The starting design is an antibody Fv, paired heavy and light variable domains, with no reliably predicted position on its target, a putative polyhydroxyalkanoic acid system protein from Gammaproteobacteria.

Target: MSHIVVERQHSLERDVVRSLAEDLAESLSRQYDIRYRWHDDVIVFKRVGAHGRVIVDEQRVRVELDLGFLLMAFERTIQDEIENTLDEKLNA

Starting design: VH: QVQLKQSGAELVRPGASVKLSCKASGYTFNDLVLNWLKKRPGQGLEWIARIILFLDFTYYNENFKDKATLTAEKSSSNVYMQLSSLTSEDSAVYFCARTYVSEDDPDHYALDVWGTGTTVTVSS VL: DIVMTQSQKFMSTSGGDRVSITCKTSQNVRNFVAWFQQKPGQSPKLLIYSASNRYTGVSDRFTGSGSGTEFIFTISYAQSEDLADYFCHQDLNLPPTFGAGTKLELK

Predicted complex (target, then binder):
Amino acid sequence: MSHIVVERQHSLERDVVRSLAEDLAESLSRQYDIRYRWHDDVIVFKRVGAHGRVIVDEQRVRVELDLGFLLMAFERTIQDEIENTLDEKLNA
Amino acid sequence: QVQLKQSGAELVRPGASVKLSCKASGYTFNDLVLNWLKKRPGQGLEWIARIILFLDFTYYNENFKDKATLTAEKSSSNVYMQLSSLTSEDSAVYFCARTYVSEDDPDHYALDVWGTGTTVTVSS
Amino acid sequence: DIVMTQSQKFMSTSGGDRVSITCKTSQNVRNFVAWFQQKPGQSPKLLIYSASNRYTGVSDRFTGSGSGTEFIFTISYAQSEDLADYFCHQDLNLPPTFGAGTKLELK
């Protein structure tokens, strides 16, 4: 089992950071067929072999993703993509 | 109801190749996680490979990566395993089996549905 | 590869008795162990998954316990339909591996 945690700070407005968080979730959905939905200020991921969330608050974005045995081979690739996307989006 | 239907018995000569099939029904094919396993008398099952349809990705047991190749045909809901360069060591019953994974808890998974097996006999 | 060891190749029952089969693993597999029943000429049947969870439709006479490196499968009172081969399986680490099996026979 693999557990990914990526956290970054930000000073963006709530609507802006929520839009960026959803862009990340859509990218993961397209690449790994990971479904998501919003629950308040948290995106919840749910798919065969993966559970997780993106927590959006005033000061940070935190991605927590548990990869089951189906996706374990993709752990580093997924983590790198999350880090690169957050670094790009939050620093633009 | 999920069912896995396997192709019939094979009698083949050494050095040949054989292609076994496993047809899935009663389940969304793209969600399928399908395994192939080998059973010889007096031995435990050996896991050969696992294909994950929604990732279009196959995990292979290192001992079988030069022996077995998995492919899928979505239009017919078939998964195939080709065994190459057959020897007497390849004579066995080969099973396909689904890995069920709980949507509520990804740590809950099991080989819950099995095909009836395909006997491969490599003649001398 | 993780070795799954079932120390008893055969076990005998007179019927109505409790039967326990032990499976030891060469590495910690947490609770990612399943137990299967196989009768001659048939495919394996899943009985227990995640060490202790009964699969749907499986009799409550069958139980599993353990974690880490030692797992126990128990038939609370054996019946004639329980005469079969029983084997453990881990699927935490690739490659998934299986025990060699324990054959339950009538004495």
């Amino acid at each position: 089992m693999s557990h990914i945690v990526v956290e970054r700070q930000h000073s963006l407005e709530r609507d802006v950071v929520r839009s960026l968080a959803e862009d990340l979730a859509e990218s993961l959905s397209r690449q790994y067929d990971i479904r998501y939905r919003w629950h308040d200020d948290v995106i919840v991921f749910k798919r065969v072999g993966a559970h997780g969330r993106v927590i959006v608050d005033e000061q940070r974005v935190r991605v927590e993703l548990d990869l089951g045995f189906l996706l374990m081979a993709f752990e580093r690739t997924i983590q790198d993509e999350i880090e690169n996307t957050l670094d790009e989006k939050l620093n633009a | 109801q999920v069912q896995l239907k396997q192709s019939g018995a094979e009698l083949v000569r050494p050095g040949a190749s054989v292609k076994l099939s496993c047809k899935a029904s009663g389940y969304t094919f793209n969600d399928l996680v399908l395994n192939w396993l080998k059973k010889r008398p007096g031995q435990g099952l050996e896991w050969i490979a696992r294909i994950i349809l929604f990732l279009d990705f196959t995990y292979y047991n290192e001992n079988f990566k030069d022996k077995a190749t998995l492919t899928a045909e979505k239009s017919s809901s078939n998964v195939y395993m080709q065994l190459s360069s057959l020897t007497s060591e390849d004579s066995a019953v080969y099973f396909c089996a689904r890995t069920y994974v709980s949507e509520d808890d990804p740590d809950h998974y099991a080989l819950d549905v099995w095909g009836t097996g395909t006997t491969v006999t490599v003649s001398s | 590869d993780i070795v799954m060891t079932q120390s008893q190749k055969f076990m005998s029952t007179s019927g109505g008795d409790r039967v326990s089969i032990t499976c030891k693993t060469s590495q910690n597999v947490r609770n990612f162990v399943a137990w299967f029943q196989q009768k001659p000429g048939q495919s394996p049947k899943l009985l227990i998954y995640s060490a202790s969870n009964r699969y749907t439709g499986v009799s409550d006479r069958f139980t599993g316990s353990g974690s880490g490196t030692e797992f126990i499968f128990t038939i609370s009172y054996a019946q004639s339909e329980d005469l079969a081969d029983y084997f453990c399986h881990q699927d935490l680490n690739l490659p998934p591996t299986f025990g060699a099996g324990t054959k339950l026979e009538l004495k």

All structures and binding changes here are computed, not measured. Binder residues are marked heavy or light and numbered sequentially along each chain, not by an antibody scheme.

## Design 1

Q: Is affinity gained or lost with heavy Ile52 to Leu, Phe57 to Tyr and Pro106 to Ile?

A: Predicted affinity is gained, and this becomes the working design. The binder now settles into place. Heavy Ile106, in CDR-H3, lies against target Met1, Gly49 to His51 and Asp66 to Gly68. In CDR-H2, heavy Tyr57 meets target Phe74, while heavy Leu52 grazes target Leu70 and Leu71. The isoleucine's broad contact suggests an anchor, though its effect is not isolated.

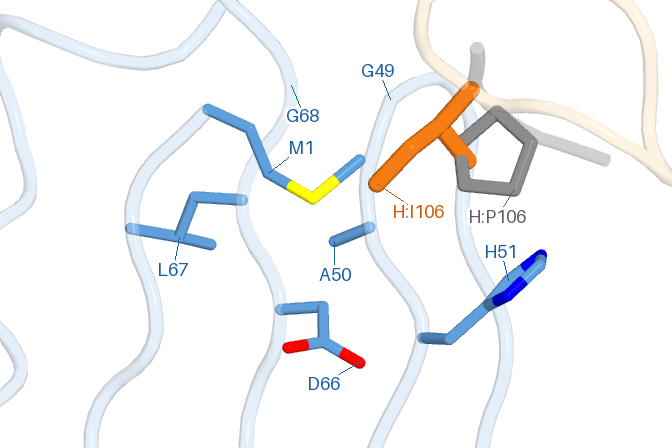
Heavy Pro106 (gray) to Ile (orange), with target residues including Met1, His51 and Asp66 in blue. These views use one predicted model apiece and draw its polar contacts as dashes; the discussion ignores those that don't recur across predictions.

## Design 2

Q: Does heavy Phe54 to Trp do anything to binding?

A: Yes, it strengthens predicted binding and is carried forward. This CDR-H2 position keeps target Arg47 and Val48 and trades target Leu71 for Asp33. Nearby, the heavy Asn30 backbone gains a hydrogen bond to target Arg47, and heavy Asp31 reaches target Val48. The larger ring may help seat neighbouring CDR-H1.

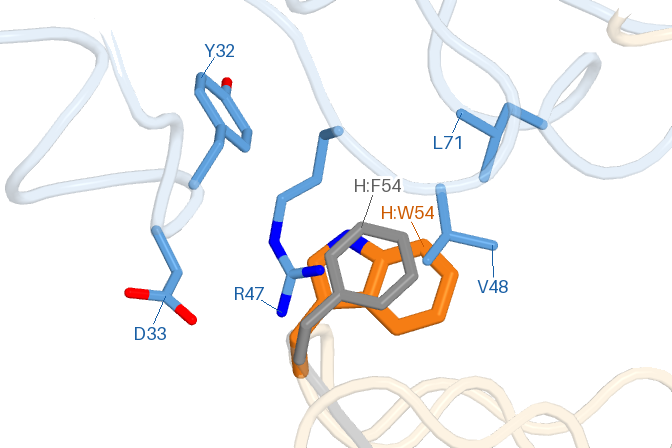
Heavy Phe54 to Trp, with target Asp33, Arg47, Val48 and Leu71.

## Design 3

Q: True or false: heavy Trp54 to Glu and Asp107 to Lys, with light Arg30 to Met, would cost binding.

A: True, much predicted binding is lost, along with any dependable placement. Glutamate lacks the ring that covered target Asp33, Arg47 and Val48. Lysine probably cannot reproduce the hydrogen bonds from heavy Asp107 to the backbone of target Met1 and Phe69. Light Arg30 also rested on that phenylalanine.

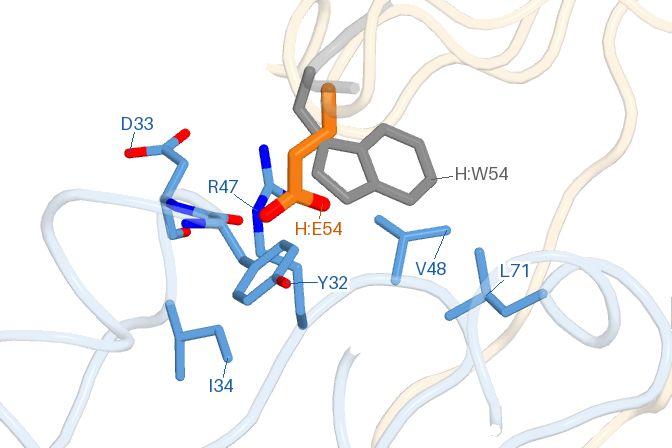
Heavy Trp54 to Glu, overlaid on the earlier pose, with target Asp33, Arg47 and Val48.

## Design 4

Q: Does heavy Tyr59 to Arg make a poorer binder than the working design?

A: Yes, a far poorer one in the model, with no clear docking position. The tyrosine lay against target Ala73 and hydrogen-bonded to the backbone of target Leu70 and Ala73. Arginine can donate hydrogen bonds too, but a flexible, charged chain probably suits this nonpolar stretch less than a rigid ring does.

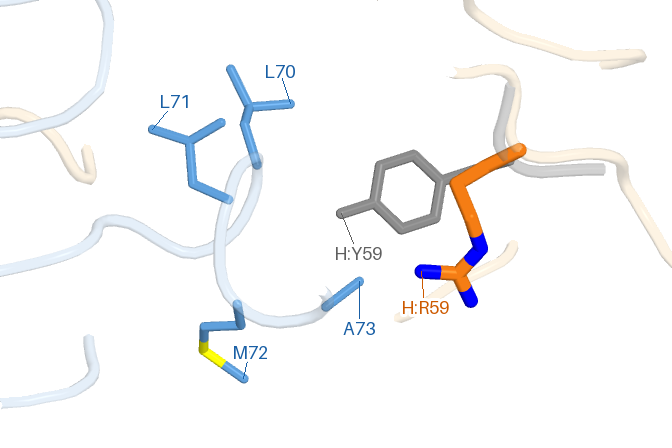
Heavy Tyr59 to Arg, with target Leu70, Leu71, Met72 and Ala73.

## Design 5

Q: Do heavy Leu52 to Tyr, Leu55 to Asn and Ile106 to Val raise or lower affinity?

A: They lower predicted affinity sharply. The binder shifts, bringing heavy Arg50, Tyr52, Thr99 and Val101 onto target Phe69. Heavy Asn55 bonds to the target Ala73 backbone instead of packing against target Tyr32 and Phe74, and heavy Val106 touches only target Leu70. Heavy Asp31 loses its salt bridge to target Arg47. The new contacts apparently cannot repay these losses.

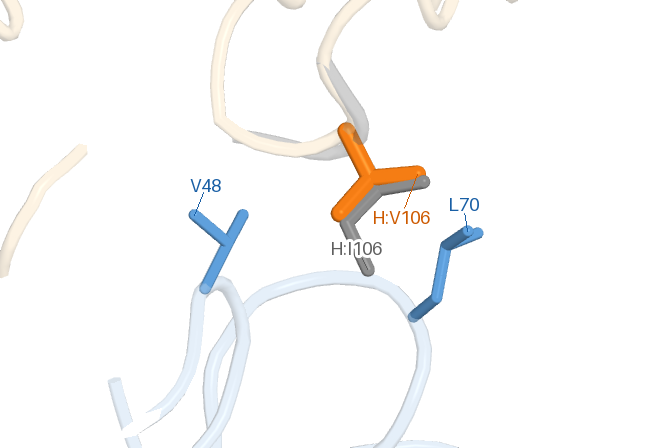
Heavy Ile106 to Val, the old binder overlaid on the new pose, with target Val48 and Leu70.

## Design 6

Q: Do heavy Val33 to Ile, Leu53 to Thr and Tyr57 to Phe affect binding at all?

A: Yes, they greatly strengthen predicted binding, and all enter the working design. Heavy Ile33 presses against target Val48, which the shorter valine only brushed. Heavy Phe57 stays on target Ala73 and Phe74 without a hydroxyl. Heavy position 53 makes no lasting contact before or after, and heavy Asn30 loses a hydrogen bond to target Asp33. Closer nonpolar packing may help, but the contacts do not fully explain so large a gain.

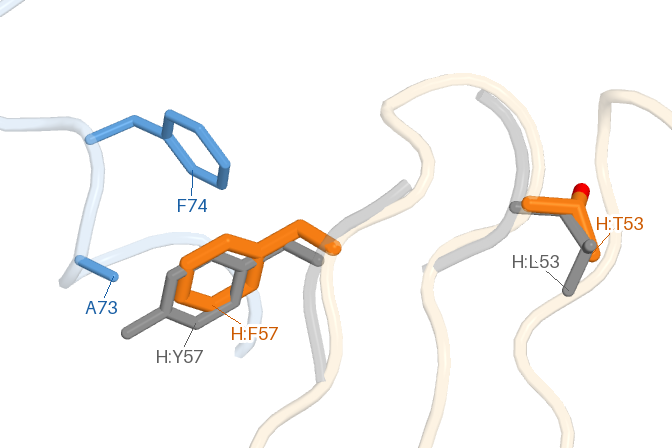
Heavy Tyr57 to Phe and Leu53 to Thr, with target Ala73 and Phe74.

## Design 7

Q: True or false: heavy Asp31 to Glu, Asp107 to Val and Tyr109 to Phe would weaken binding.

A: True, modelled binding falls steeply, and no trustworthy arrangement remains. Heavy Asp31 paired with target Arg35 and Arg47, and heavy Tyr109 touched target Leu70. Those substitutions are chemically mild. Valine, however, has no side-chain oxygen to bond with the backbone of target Met1 and Phe69, a plausible contributor.

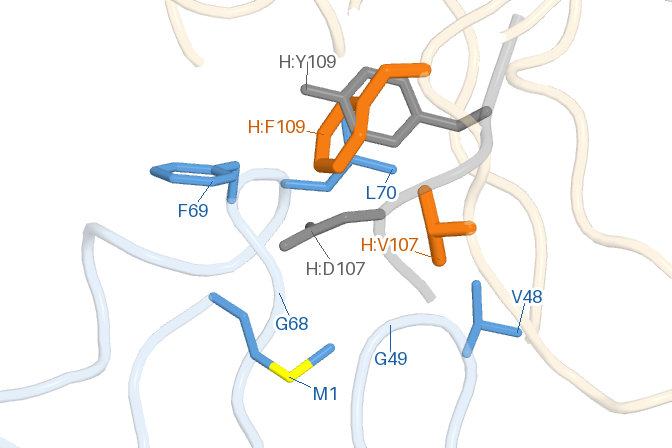
Heavy Asp107 to Val and Tyr109 to Phe, overlaid on the earlier pose, with target Met1, Phe69 and Leu70.

## Design 8

Q: Is the binder poorer with heavy Phe57 to Met, light Phe32 to Asn and light Leu92 to Pro?

A: Yes, it is predicted to be much poorer, and its placement becomes uncertain. Both light residues lay against target Phe69, whose ring would probably get less cover from a polar asparagine and a compact proline. Methionine also removes the aromatic face that met target Ala73 and Phe74.

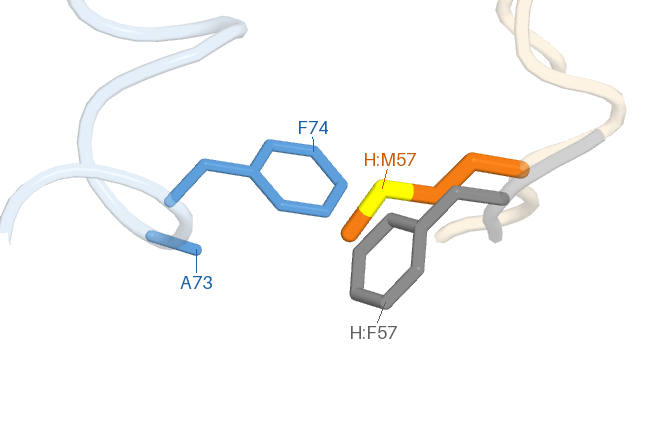
Heavy Phe57 to Met, with target Ala73 and Phe74.

## Design 9

Q: Does affinity rise or fall with heavy Tyr59 to Lys, Thr99 to Val and Asp107 to Arg?

A: Computed affinity falls a long way, with no convincing fit. Heavy Tyr59 and Asp107 both hydrogen-bonded to the target backbone, and long, positive side chains are unlikely to match that geometry. Heavy Thr99 touched target Leu70, and the effect of the similarly sized valine cannot be separated.

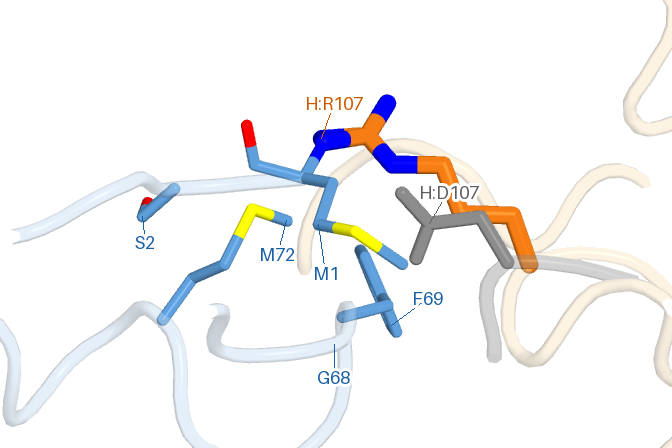
Heavy Asp107 to Arg, with target Met1, Gly68 and Phe69.

## Design 10

Q: Does binding respond to heavy Trp54 to Phe, heavy Tyr109 to Leu and light Phe32 to Leu?

A: Yes, it is predicted to weaken greatly. Heavy Phe54 touches target Asp33, Arg47 and Leu71 but not Val48, which heavy Asp31 also leaves while coming near the like-charged target Asp33. Heavy Leu109 retains target Leu70, but light Leu32 loses target Phe69. Smaller side chains seem to loosen both patches.

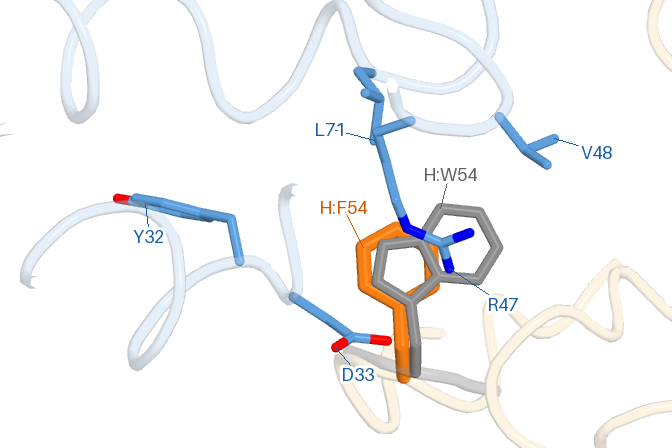
Heavy Trp54 to Phe, with target Asp33, Arg47, Val48 and Leu71.

## Design 11

Q: True or false: heavy Asp31 to Glu alone would cost some binding.

A: True, predicted binding declines. Glutamate keeps the salt bridges to target Arg35 and Arg47 and the contact with target Val48, so the contacts offer no explanation. Its longer, more flexible chain may be costlier to hold in place.

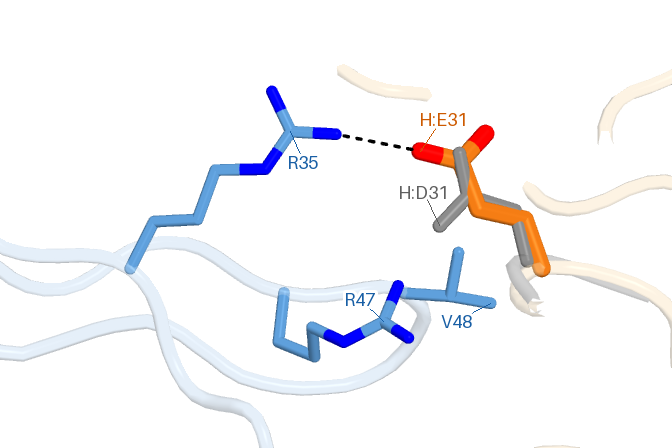
Heavy Asp31 to Glu, with target Arg35, Arg47 and Val48.

## Design 12

Q: Do heavy Trp54 to Phe, heavy Phe57 to Tyr and light Asp91 to Gly give a poorer binder?

A: Yes, the expected binding is far weaker, and no definite pose emerges. The heavy substitutions shrink the ring on target Arg47 and Val48 and restore a hydroxyl near target Ala73 and Phe74. Design 1 docked with both, so light Asp91, despite making no consistent target contact, may support the binder's loops.

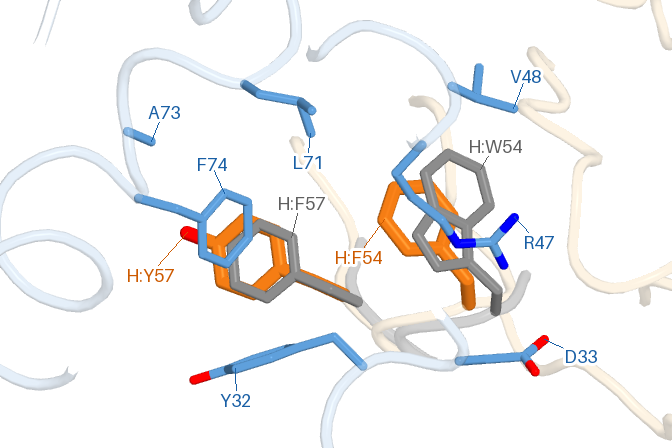
Heavy Trp54 to Phe and Phe57 to Tyr, with target Arg47, Val48, Ala73 and Phe74.

## Design 13

Q: Is affinity gained or lost with heavy Leu52 to Ile, Trp54 to Phe and Ile106 to Pro?

A: Much predicted affinity is lost on restoring these starting residues. Heavy Pro106 keeps target Met1, Gly49 and Gly68 but misses Ala50, His51, Asp66 and Leu67. Heavy Ile52 and Phe54 now lean on target Leu71, while heavy Tyr59 loses its bond to the target Ala73 backbone. New hydrogen bonds from heavy Asn30 and Glu103 apparently do not compensate.

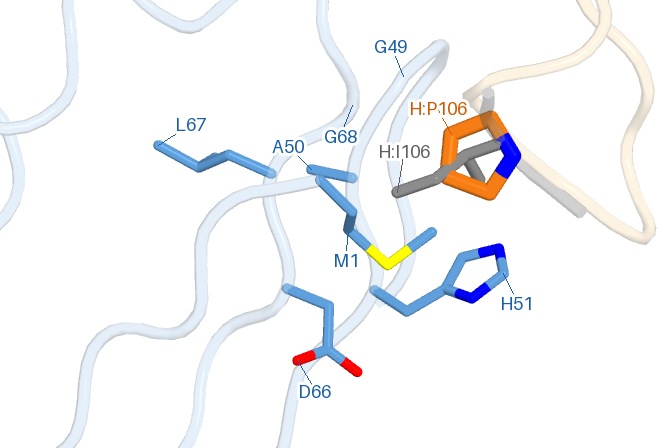
Heavy Ile106 to Pro, with target Met1, Gly49, His51 and Asp66.

## Design 14

Q: True or false: heavy Asp31 to Val, heavy Ile106 to Phe and light Phe32 to Tyr would reduce binding.

A: True, computed binding drops severely, leaving the orientation unresolved. Valine cannot form salt bridges with target Arg35 and Arg47. Phenylalanine may be too bulky for the isoleucine's site around target Gly49 and Gly68, and tyrosine adds a polar group near target Phe69.

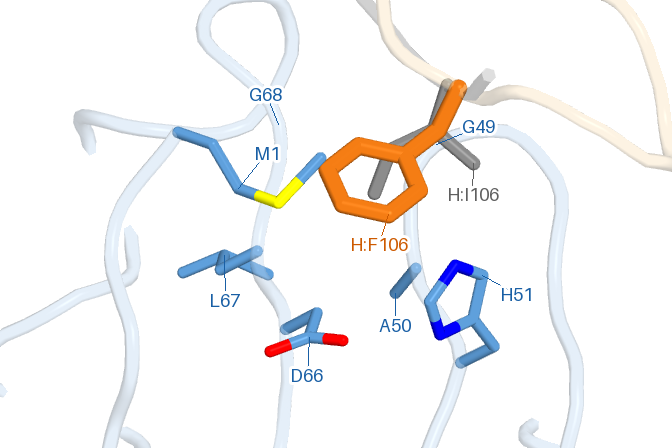
Heavy Ile106 to Phe, overlaid on the earlier pose, with target Gly49, His51 and Gly68.

## Design 15

Q: With heavy Ile33 to Thr, Leu52 to Met and Phe57 to Ile, is the binder poorer than the working design?

A: Yes, far poorer by prediction, and it cannot be placed reliably. Threonine offers target Val48 less nonpolar surface, and isoleucine lacks the flat ring that met target Ala73 and Phe74. Heavy Leu52 only skimmed the target, so its share is unclear.

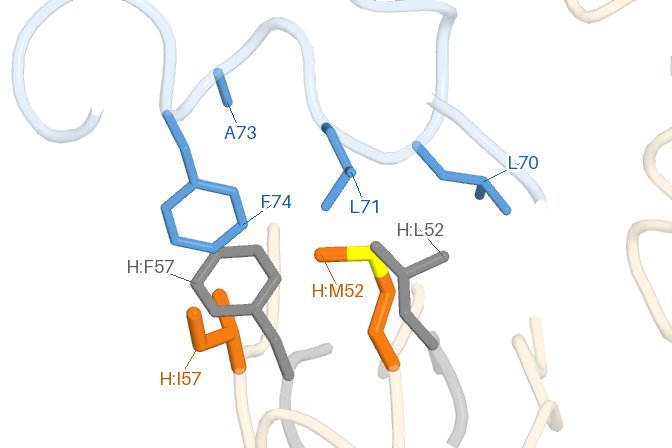
Heavy Leu52 to Met and Phe57 to Ile, with target Leu70, Leu71, Ala73 and Phe74.

## What the target wants

Design 6 is the best overall, with far stronger predicted binding than the start. It carries heavy Val33 to Ile, Ile52 to Leu, Leu53 to Thr, Phe54 to Trp and Pro106 to Ile, with heavy position 57 back at Phe.

Final design: VH: QVQLKQSGAELVRPGASVKLSCKASGYTFNDLILNWLKKRPGQGLEWIARILTWLDFTYYNENFKDKATLTAEKSSSNVYMQLSSLTSEDSAVYFCARTYVSEDDIDHYALDVWGTGTTVTVSS VL: DIVMTQSQKFMSTSGGDRVSITCKTSQNVRNFVAWFQQKPGQSPKLLIYSASNRYTGVSDRFTGSGSGTEFIFTISYAQSEDLADYFCHQDLNLPPTFGAGTKLELK

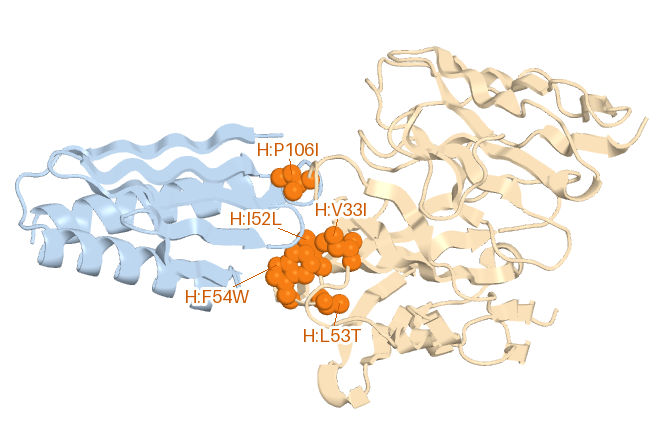
The final complex, with the target pale blue, the binder pale orange and side chains that differ from the start as orange spheres.

The predictions favor nonpolar cover for the target's loops and the adjoining helix. Heavy Ile106 spreads across the patch around target Gly49 and Gly68, and heavy Ile33 and Trp54 cover target Val48. Heavy Leu55 and Phe57 meet target Phe74, light Phe32 and Leu92 meet target Phe69, and heavy Arg50, Thr99 and Tyr109 meet target Leu70.

They also favor well-placed polar groups: a short acid at heavy 31 for target Arg35 and Arg47, with heavy Tyr59 and Asp107 bonding to the target backbone.

Single substitutions support Trp over Phe at heavy 54, Tyr over Arg at heavy 59 and Asp over Glu at heavy 31. The other preferences are inferred from combined changes. On that evidence, the predictions favor avoiding positive charge at heavy 59 and 107, smaller or more polar replacements for the contacting aromatic rings, and changes to the size or shape of heavy Ile106.